Redesigning a minibinder against a TPM domain-containing protein

The target is a TPM domain-containing protein from the PVC group: MKHNEFIHALDDARITAAIQAAEAKSTGEIRVFISTGHCDDALVAARKQFERLGLAKTKNRNGVLIFIAPKSQNFAVLGDEAIHACLGDETWSSIRDVMLEHFQHGDHTGALLAAITRVGEALARHFPCTTPATNPNELPDKIERD

The starting binder is: MLKNVKVKVKHEELKDYDSFMKKNVGNIFQFAARIKGDSLEITIEVDDKTIKLLEKKFGEVTQ

The two are predicted to dock like this:
């Protein structure tokens, strides 16, 4: 059904807006990668994209990648080393559980929005900025696809 | 040395998995998950000690 093609276009606008809102609160950088094909190992694939997108090269080392592969029903969340120093496992478990719930209902946009919100709140607590304009925005695009 | 391992956890066992990981491993800083029916296949990067603990708790753990 071609209805999904219109939803995909709208989904990018909502996802981009959510990333921008989350980044306005912190110096952290959030990127989303959408794998359009079948993905056997999302952690390996996400690490490859984390490197390719430059998330390991940000000044503050507080970049986060949210990765989804809807066809194979897998997802991944990766943070750089500054994230490792301050975020607890309850944050990751919460993100995992909310993404799982949305995936089970076929709501991939909802999964990304909920994950971005939780990552954004965690970044705001640990990497706050004094004004919204202080986010470095060192990476080119908010959403990437293969 | 850290290694990627896959642990298959039934949805109703996720809270047990989280408790196990908090007690025996501590913070997990990245993960992947794949939905497999009534289970979630969780991929994490952990050391050999943790692999042995996971194998005892959840049985089948793959690399």
């Amino acid at each position: 059904m071609k209805h999904n093609e219109f939803i995909h276009a709208l989904d990018d606008a909502r996802i981009t807006a959510a990333i921008q809102a989350a980044e306005a609160k912190s110096t952290g950088e959030i990127r989303v990668f959408i794998s359009t094909g079948h993905c056997d190992d999302a952690l390996v694939a996400a690490r490859k994209q984390f490197e390719r997108l430059g998330l390991a090269k940000t000044k503050n080392r507080n970049g986060v990648l949210i990765f989804i592969a809807p066809k194979s029903q897998n997802f991944a969340v990766l943070g750089d080393e500054a994230i490792h120093a301050c975020l607890g496992d309850e944050t990751w478990s919460s993100i995992r559980d909310v993404m799982l719930e949305h995936f089970q209902h076929g709501d991939h946009t909802g999964a990304l929005l909920a994950a971005i919100t939780r990552v954004g709140e965690a970044l705001a607590r640990h990497f706050p900025c004094t004004t919204p304009a202080t986010n470095p925005n060192e990476l080119p695009d908010k959403i990437e696809r293969d | 040395m850290l290694k990627n391992v896959k642990v298959k956890v039934k949805h109703e066992e996720l809270k047990d998995y989280d408790s196990f990981m908090k007690k025996n491993v501590g913070n997990i800083f990245q993960f992947a998950a794949r939905i497999k029916g009534d289970s979630l296949e969780i991929t994490i990067e952990v050391d050999d000690k943790t692999i042995k603990l996971l194998e005892k708790k959840f049985g089948e753990v793959t690399q």

All structures and binding effects described here are computed predictions that would need confirming by experiment.

Binding-wise, the Lys57Glu variant is predicted to be essentially unchanged from the starting binder, which stays as the reference, our best design so far. Position 57 lies in the binder's second helix, where neither lysine nor glutamate makes a lasting contact with the target. That is probably why reversing the charge matters so little.

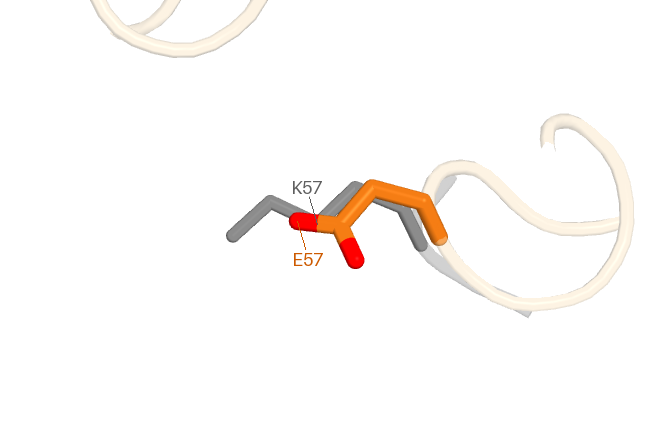
Lys57Glu, with no target residue near enough to draw; in these close-ups the old side chain is gray, the new one orange and target residues blue. Dashes in these pictures mark polar contacts in a single prediction; the discussion ignores those that don't recur across predictions.

When it comes to Ile28Phe with Glu45Asp, predicted binding gets worse, and we keep the reference. In the loop before the binder's second strand, Ile28 makes a backbone hydrogen bond to target Trp92, whereas the phenylalanine lies against target Asp89 without that bond. On the third strand, Asp45 keeps the salt bridge that Glu45 makes to target Arg47. The loop is the more obvious suspect, since a carboxylate is a poor partner for a ring face, but the swaps come together and I can't separate them.

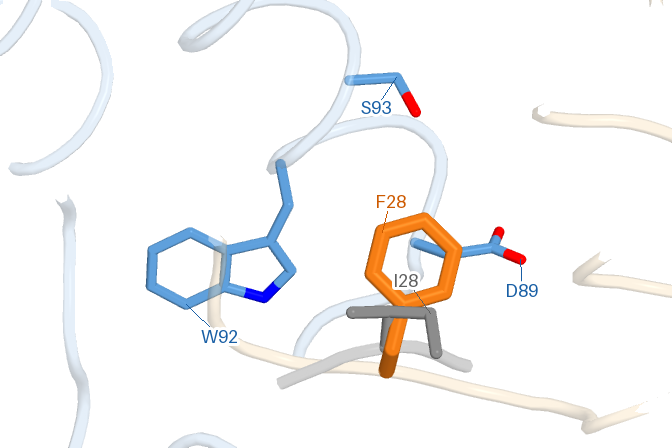
Ile28Phe beside target Asp89, Trp92 and Ser93.

Carrying Lys6Glu, the binder is expected to attach with about equal firmness, so the swap is left behind. Lys6, on the first strand, forms a salt bridge with target Asp41, and the glutamate finds no regular partner. Meanwhile binder Arg34 picks up hydrogen bonds to the backbone of target Cys39 and Asp40. Either these compensate or the salt bridge is worth little to begin with.

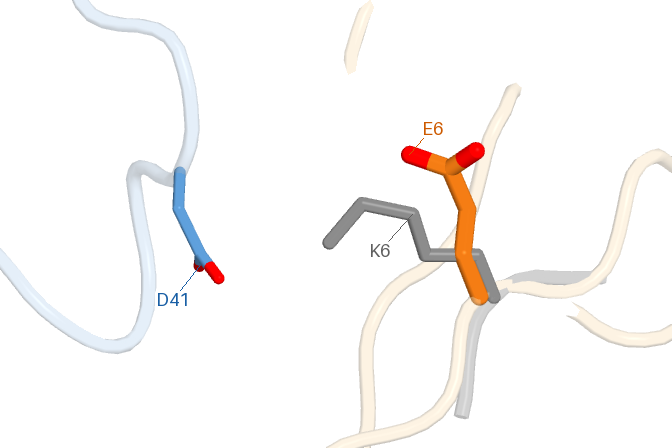
Lys6Glu and target Asp41.

The His11Phe form of the binder is predicted to grip the target more tightly, and it becomes the reference. His11, in the first helix, rests on target Leu100 and hydrogen-bonds to target Gln104. Phenylalanine gives up the hydrogen bond and keeps the packing. My reading is that a nonpolar ring covers the leucine better, and that this outweighs a polar contact that water could also supply.

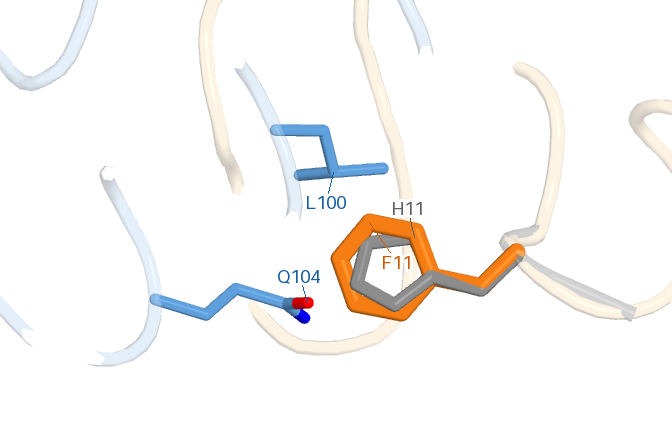
His11Phe with target Leu100 and Gln104.

For the variant with Gln30Phe and Phe31Leu, the modelled interface binds better, and both swaps go into the new reference. Previously, loop residue Gln30 hydrogen-bonds to target Arg47 and the Gly79 backbone and touches Leu78, while Phe31, on the second strand, sits against target Phe75, Val77, Trp92 and Arg96. Now Phe30 takes over much of that largely hydrophobic patch, contacting target Phe75, Trp92, Ile95 and Arg96. Leu31 turns to target Leu43 and keeps the backbone hydrogen bonding to Val77.

The neighboring loop adjusts too: binder Ile28 replaces Asn27 against target Asp89, and binder Phe29 reaches target Trp92. Having nonpolar side chains at both 30 and 31 plausibly buries more greasy surface, though the credit belongs to the pair.

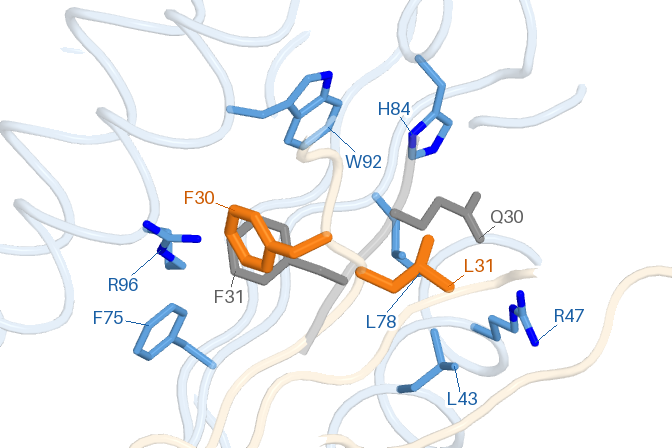
Gln30Phe and Phe31Leu among target Leu43, Arg47, Phe75, Leu78, His84, Trp92 and Arg96.

Introduced into this binder, Asn27Asp is a neutral change for predicted binding and is not kept. The loop asparagine only grazes target Asp89, and the aspartate puts a like charge near it. One might expect a penalty, but water may screen the repulsion, or the loop may have room to accommodate it.

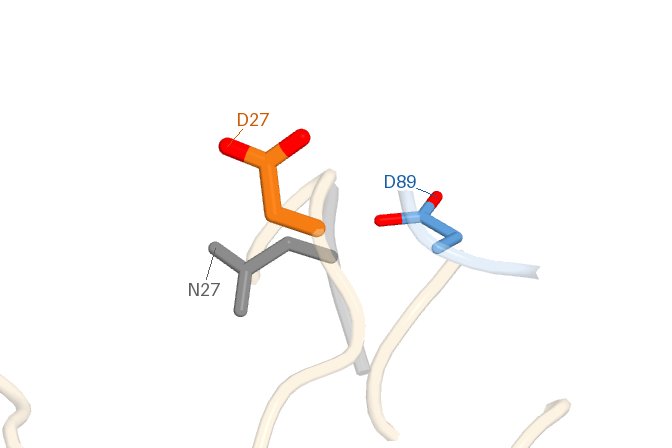
Asn27Asp next to target Asp89.

Binding-wise, the Phe11Tyr variant is computed to be about the same, so phenylalanine stays. Both rings lie on target Leu100. The ring seems to be the useful part, and the added hydroxyl brings no evident gain or cost.

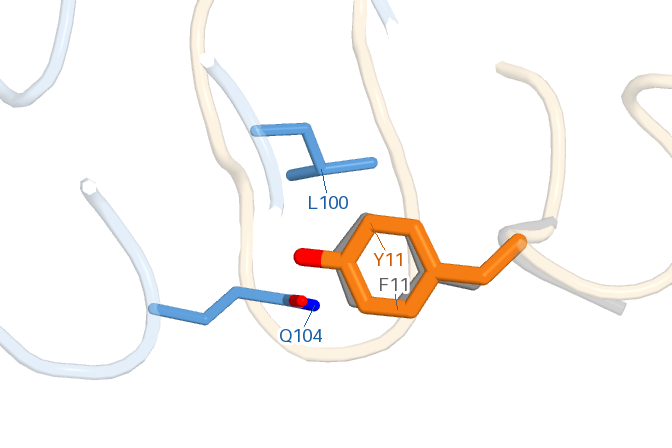
Phe11Tyr with target Leu100 and Gln104.

With Leu14Met and Arg34Asn together, predicted binding stays roughly where it was, and neither is carried forward. In the first helix, Leu14 just brushes target Arg96, Asp97 and Leu100, while methionine settles against Arg96. On the second strand, Arg34 hydrogen-bonds to target His38 and the backbone of Asp40 and Ser72, and rests on Asn74. Asparagine retains only the Asn74 contact. From this design alone, I can't tell whether both swaps are harmless or one offsets the other.

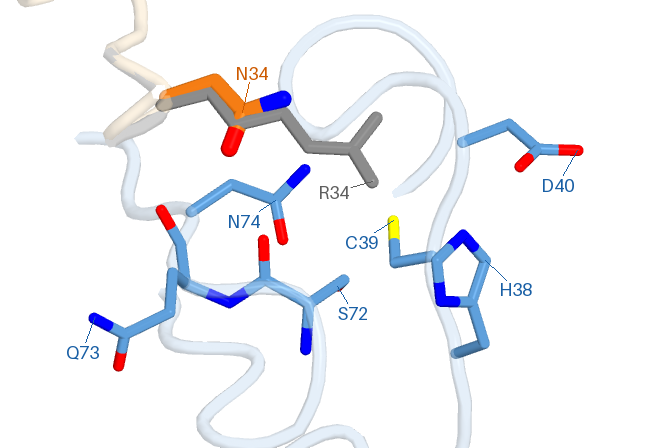
Arg34Asn near target His38, Cys39, Asp40, Ser72, Gln73 and Asn74.

Carrying Glu45Ser, the binder should attach about as firmly, according to the prediction, and the reference stands. Glu45 began with a salt bridge to target Arg47, but in the current reference it hardly reaches that residue. The short serine makes no persistent contact, so it appears to be giving up very little.

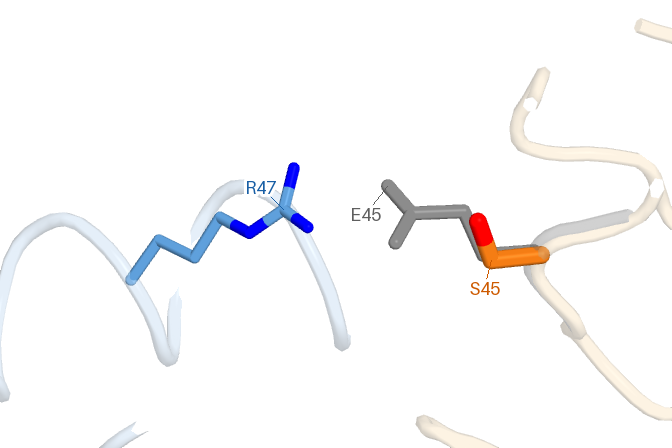
Glu45Ser and target Arg47.

The Asn4Thr form is expected to grip the target about as tightly, and we stay with asparagine. On the first strand, Asn4 lies against target Leu43, which threonine only skims. Binder Phe30 also gains a contact with target Val77. These look like minor adjustments with no net effect.

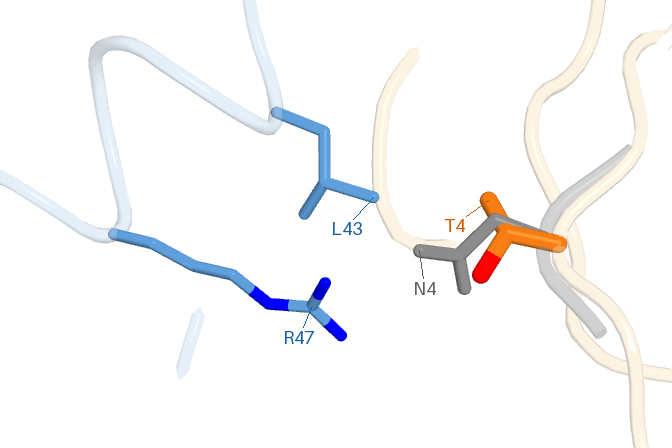
Asn4Thr with target Leu43 and Arg47.

For Arg34Asn on its own, the modelled interface binds much as before, so the reference keeps its arginine. Again the hydrogen bonds to target His38, Asp40 and Ser72 disappear and the packing on Asn74 survives. Those bonds therefore seem dispensable, perhaps because ordering a long side chain and stripping its water costs about what they return. It also suggests that Leu14Met had no sizeable loss to offset earlier.

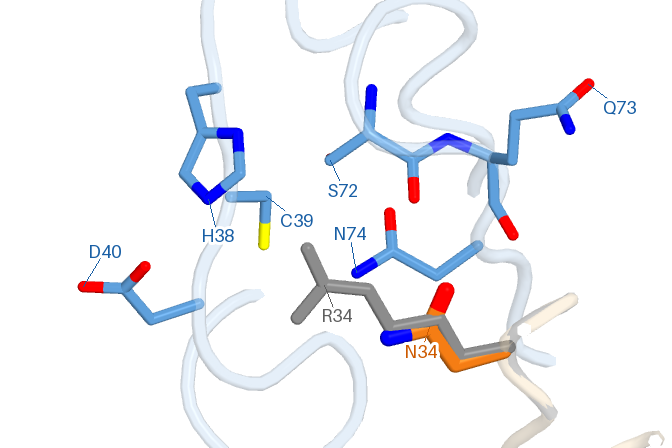
Arg34Asn alone, near target His38, Cys39, Asp40, Ser72, Gln73 and Asn74.

Introduced together, Asn4Glu and Phe30Leu are a large setback for predicted binding, and both are dropped. Glu4 still touches target Leu43 and gains a salt bridge to Arg47, but it also comes close to the like charge of Asp41. Leu30 leaves the patch that Phe30 covers, target Phe75, Trp92, Ile95 and Arg96, and lies on Leu43. Binder Ile28 also loses its packing on target Asp89, and binder Ala32 its packing on target Ala42. Weaker hydrophobic coverage is a plausible cause, although the new acid may share the blame.

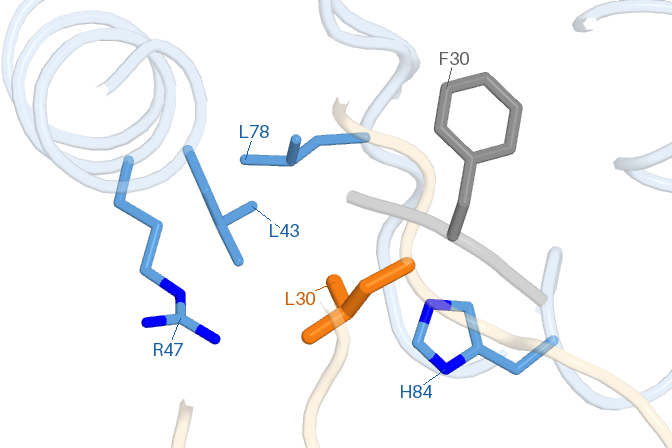
Phe30Leu with target Leu43, Arg47, Leu78 and His84.

Binding-wise, the variant with Asp18Glu and Lys22Leu is predicted to be impaired, and the reference holds. Both positions are in the first helix. Like the aspartate, Glu18 forms a salt bridge with target Arg96 while sitting near Asp97, and it adds packing on Arg96 and a hydrogen bond to Ser93. Leu22 presses on target Asp89, which Lys22 only just reaches. Elsewhere, binder Phe29 gains contact with target Ala85, and binder Ile35 loses contact with target Gln73. The contacts don't readily explain the decline, though replacing a positive charge with a greasy group beside an acid could contribute.

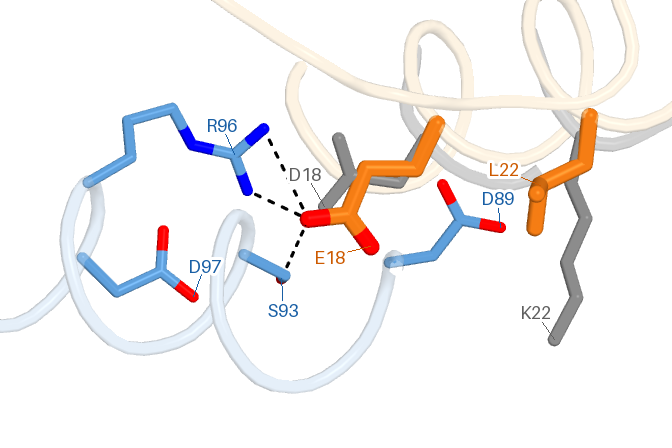
Asp18Glu and Lys22Leu facing target Asp89, Ser93, Arg96 and Asp97.

When it comes to Arg34Phe, predicted binding gets much worse, and the swap is discarded. The variant can't be placed on the target with any confidence, so there are no new contacts to interpret. Losing the arginine's hydrogen bonds to target His38, Asp40 and Ser72 is unlikely to be the whole story, because asparagine loses them harmlessly. More likely, a rigid, bulky ring fits poorly in the polar surroundings of target Asn74.

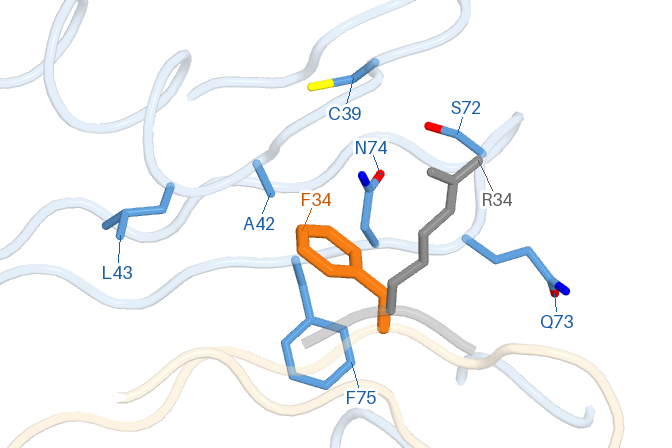
Arg34Phe laid onto the reference pose, with target Cys39, Ala42, Leu43, Ser72, Gln73, Asn74 and Phe75.

Carrying Phe11Asp, the binder is predicted to attach far less firmly, so Phe11 remains. The packing on target Leu100 is gone and the binder adopts a different pose, in which Asp11 forms a salt bridge with target Arg47. A small charged side chain is a poor cover for a leucine. Together with the histidine and tyrosine results, this suggests that a ring here helps hold the binder in place.

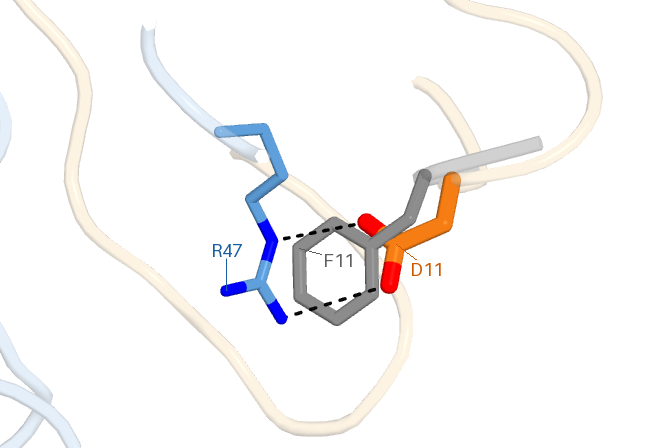
Phe11Asp and target Arg47.

The Phe29Gly form is computed to grip the target more tightly, and it becomes the reference. Phe29 lies against target His84 and Trp92, and glycine keeps only a glancing contact with them, but its neighbors rearrange. Binder Asn27 gains a hydrogen bond to target Trp92, and binder Asp18 one to target Ser93. Binder Ile28 loses its backbone hydrogen bond and packing with target Asp89, while binder Phe30 leaves target Phe75 and contacts Leu43. I infer that removing the ring, or freeing the backbone, lets the loop settle more comfortably.

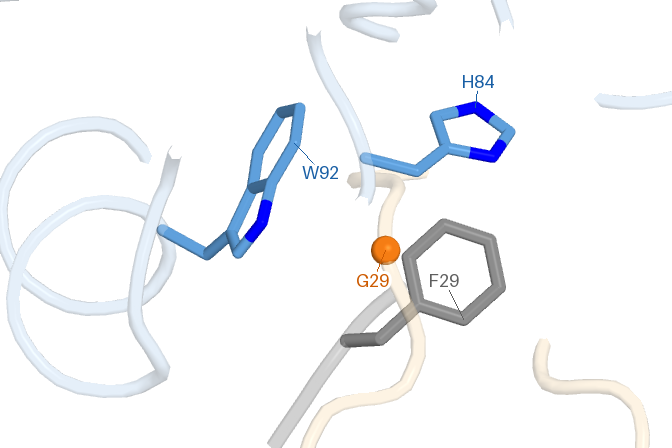
Phe29Gly with target His84 and Trp92.

For the variant with Ala32Lys and Arg34Gln, the modelled interface binds worse, and neither swap is kept. In the reference, these second-strand residues face target Leu43 and the His38, Ser72 and Asn74 group, respectively. The variant takes a different pose. Lys32 now lies on target Trp92 and hydrogen-bonds to the Leu87 backbone, while Gln34 hydrogen-bonds to the backbone of target Gly79, Asp80, Glu81 and His84 and rests on Ile83 and His84. Since asparagine is tolerated at 34, I suspect the long, charged lysine in alanine's place, but neither swap is tested alone.

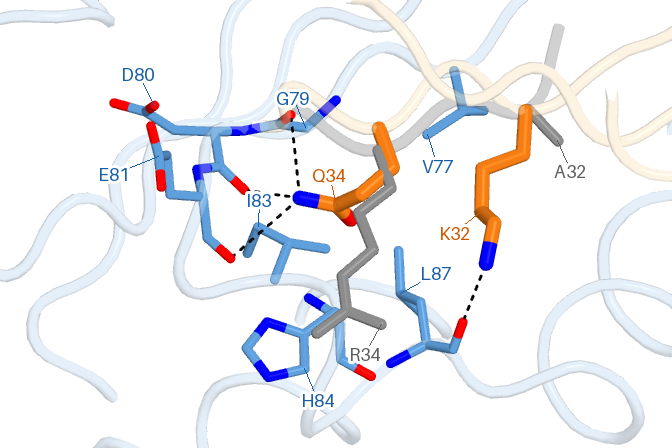
Ala32Lys and Arg34Gln with target Val77, Gly79, Asp80, Glu81, Ile83, His84 and Leu87.

The best design overall carries His11Phe, Phe29Gly, Gln30Phe and Phe31Leu. It is predicted to bind far better than the starting binder, and its interface is modelled with confidence.

Its sequence is: MLKNVKVKVKFEELKDYDSFMKKNVGNIGFLAARIKGDSLEITIEVDDKTIKLLEKKFGEVTQ

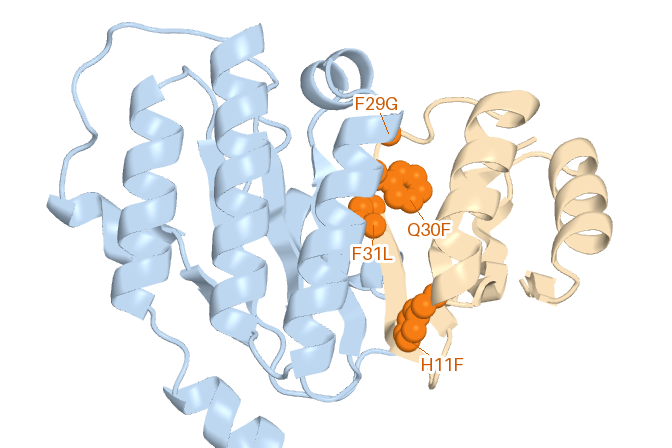
The final complex, with the target in pale blue, the binder in pale orange and the side chains that differ from the start as orange spheres.

What the predictions favor for this target is a paired strand flanked by hydrophobic contacts. Binder Leu31, Ala33 and Ile35 make backbone hydrogen bonds to target Val77, Phe75 and Gln73, with Ile35 also covering Leu100 and Phe103. Positions 30 and 31 do well as a nonpolar pair. In the final model it is Leu31 that occupies the target's Phe75, Val77, Trp92, Ile95 and Arg96 patch, while Phe30 covers Leu43 and Leu78. Position 11 favors phenylalanine or tyrosine over target Leu100, and position 29 favors glycine over phenylalanine.

Around that core, binder Asp18 pairs with target Arg96 and Lys22 with target Glu90, and both are best left alone, as is the small Ala32. Position 34 accepts arginine or asparagine, while the swaps tried singly at 4, 6, 27, 45 and 57 make little predicted difference in the designs where they were tested. The predictions argue most strongly against aspartate at 11, phenylalanine at 34, and leucine at 30 combined with glutamate at 4. They also disfavor the pairs Ile28Phe with Glu45Asp, Asp18Glu with Lys22Leu, and Ala32Lys with Arg34Gln.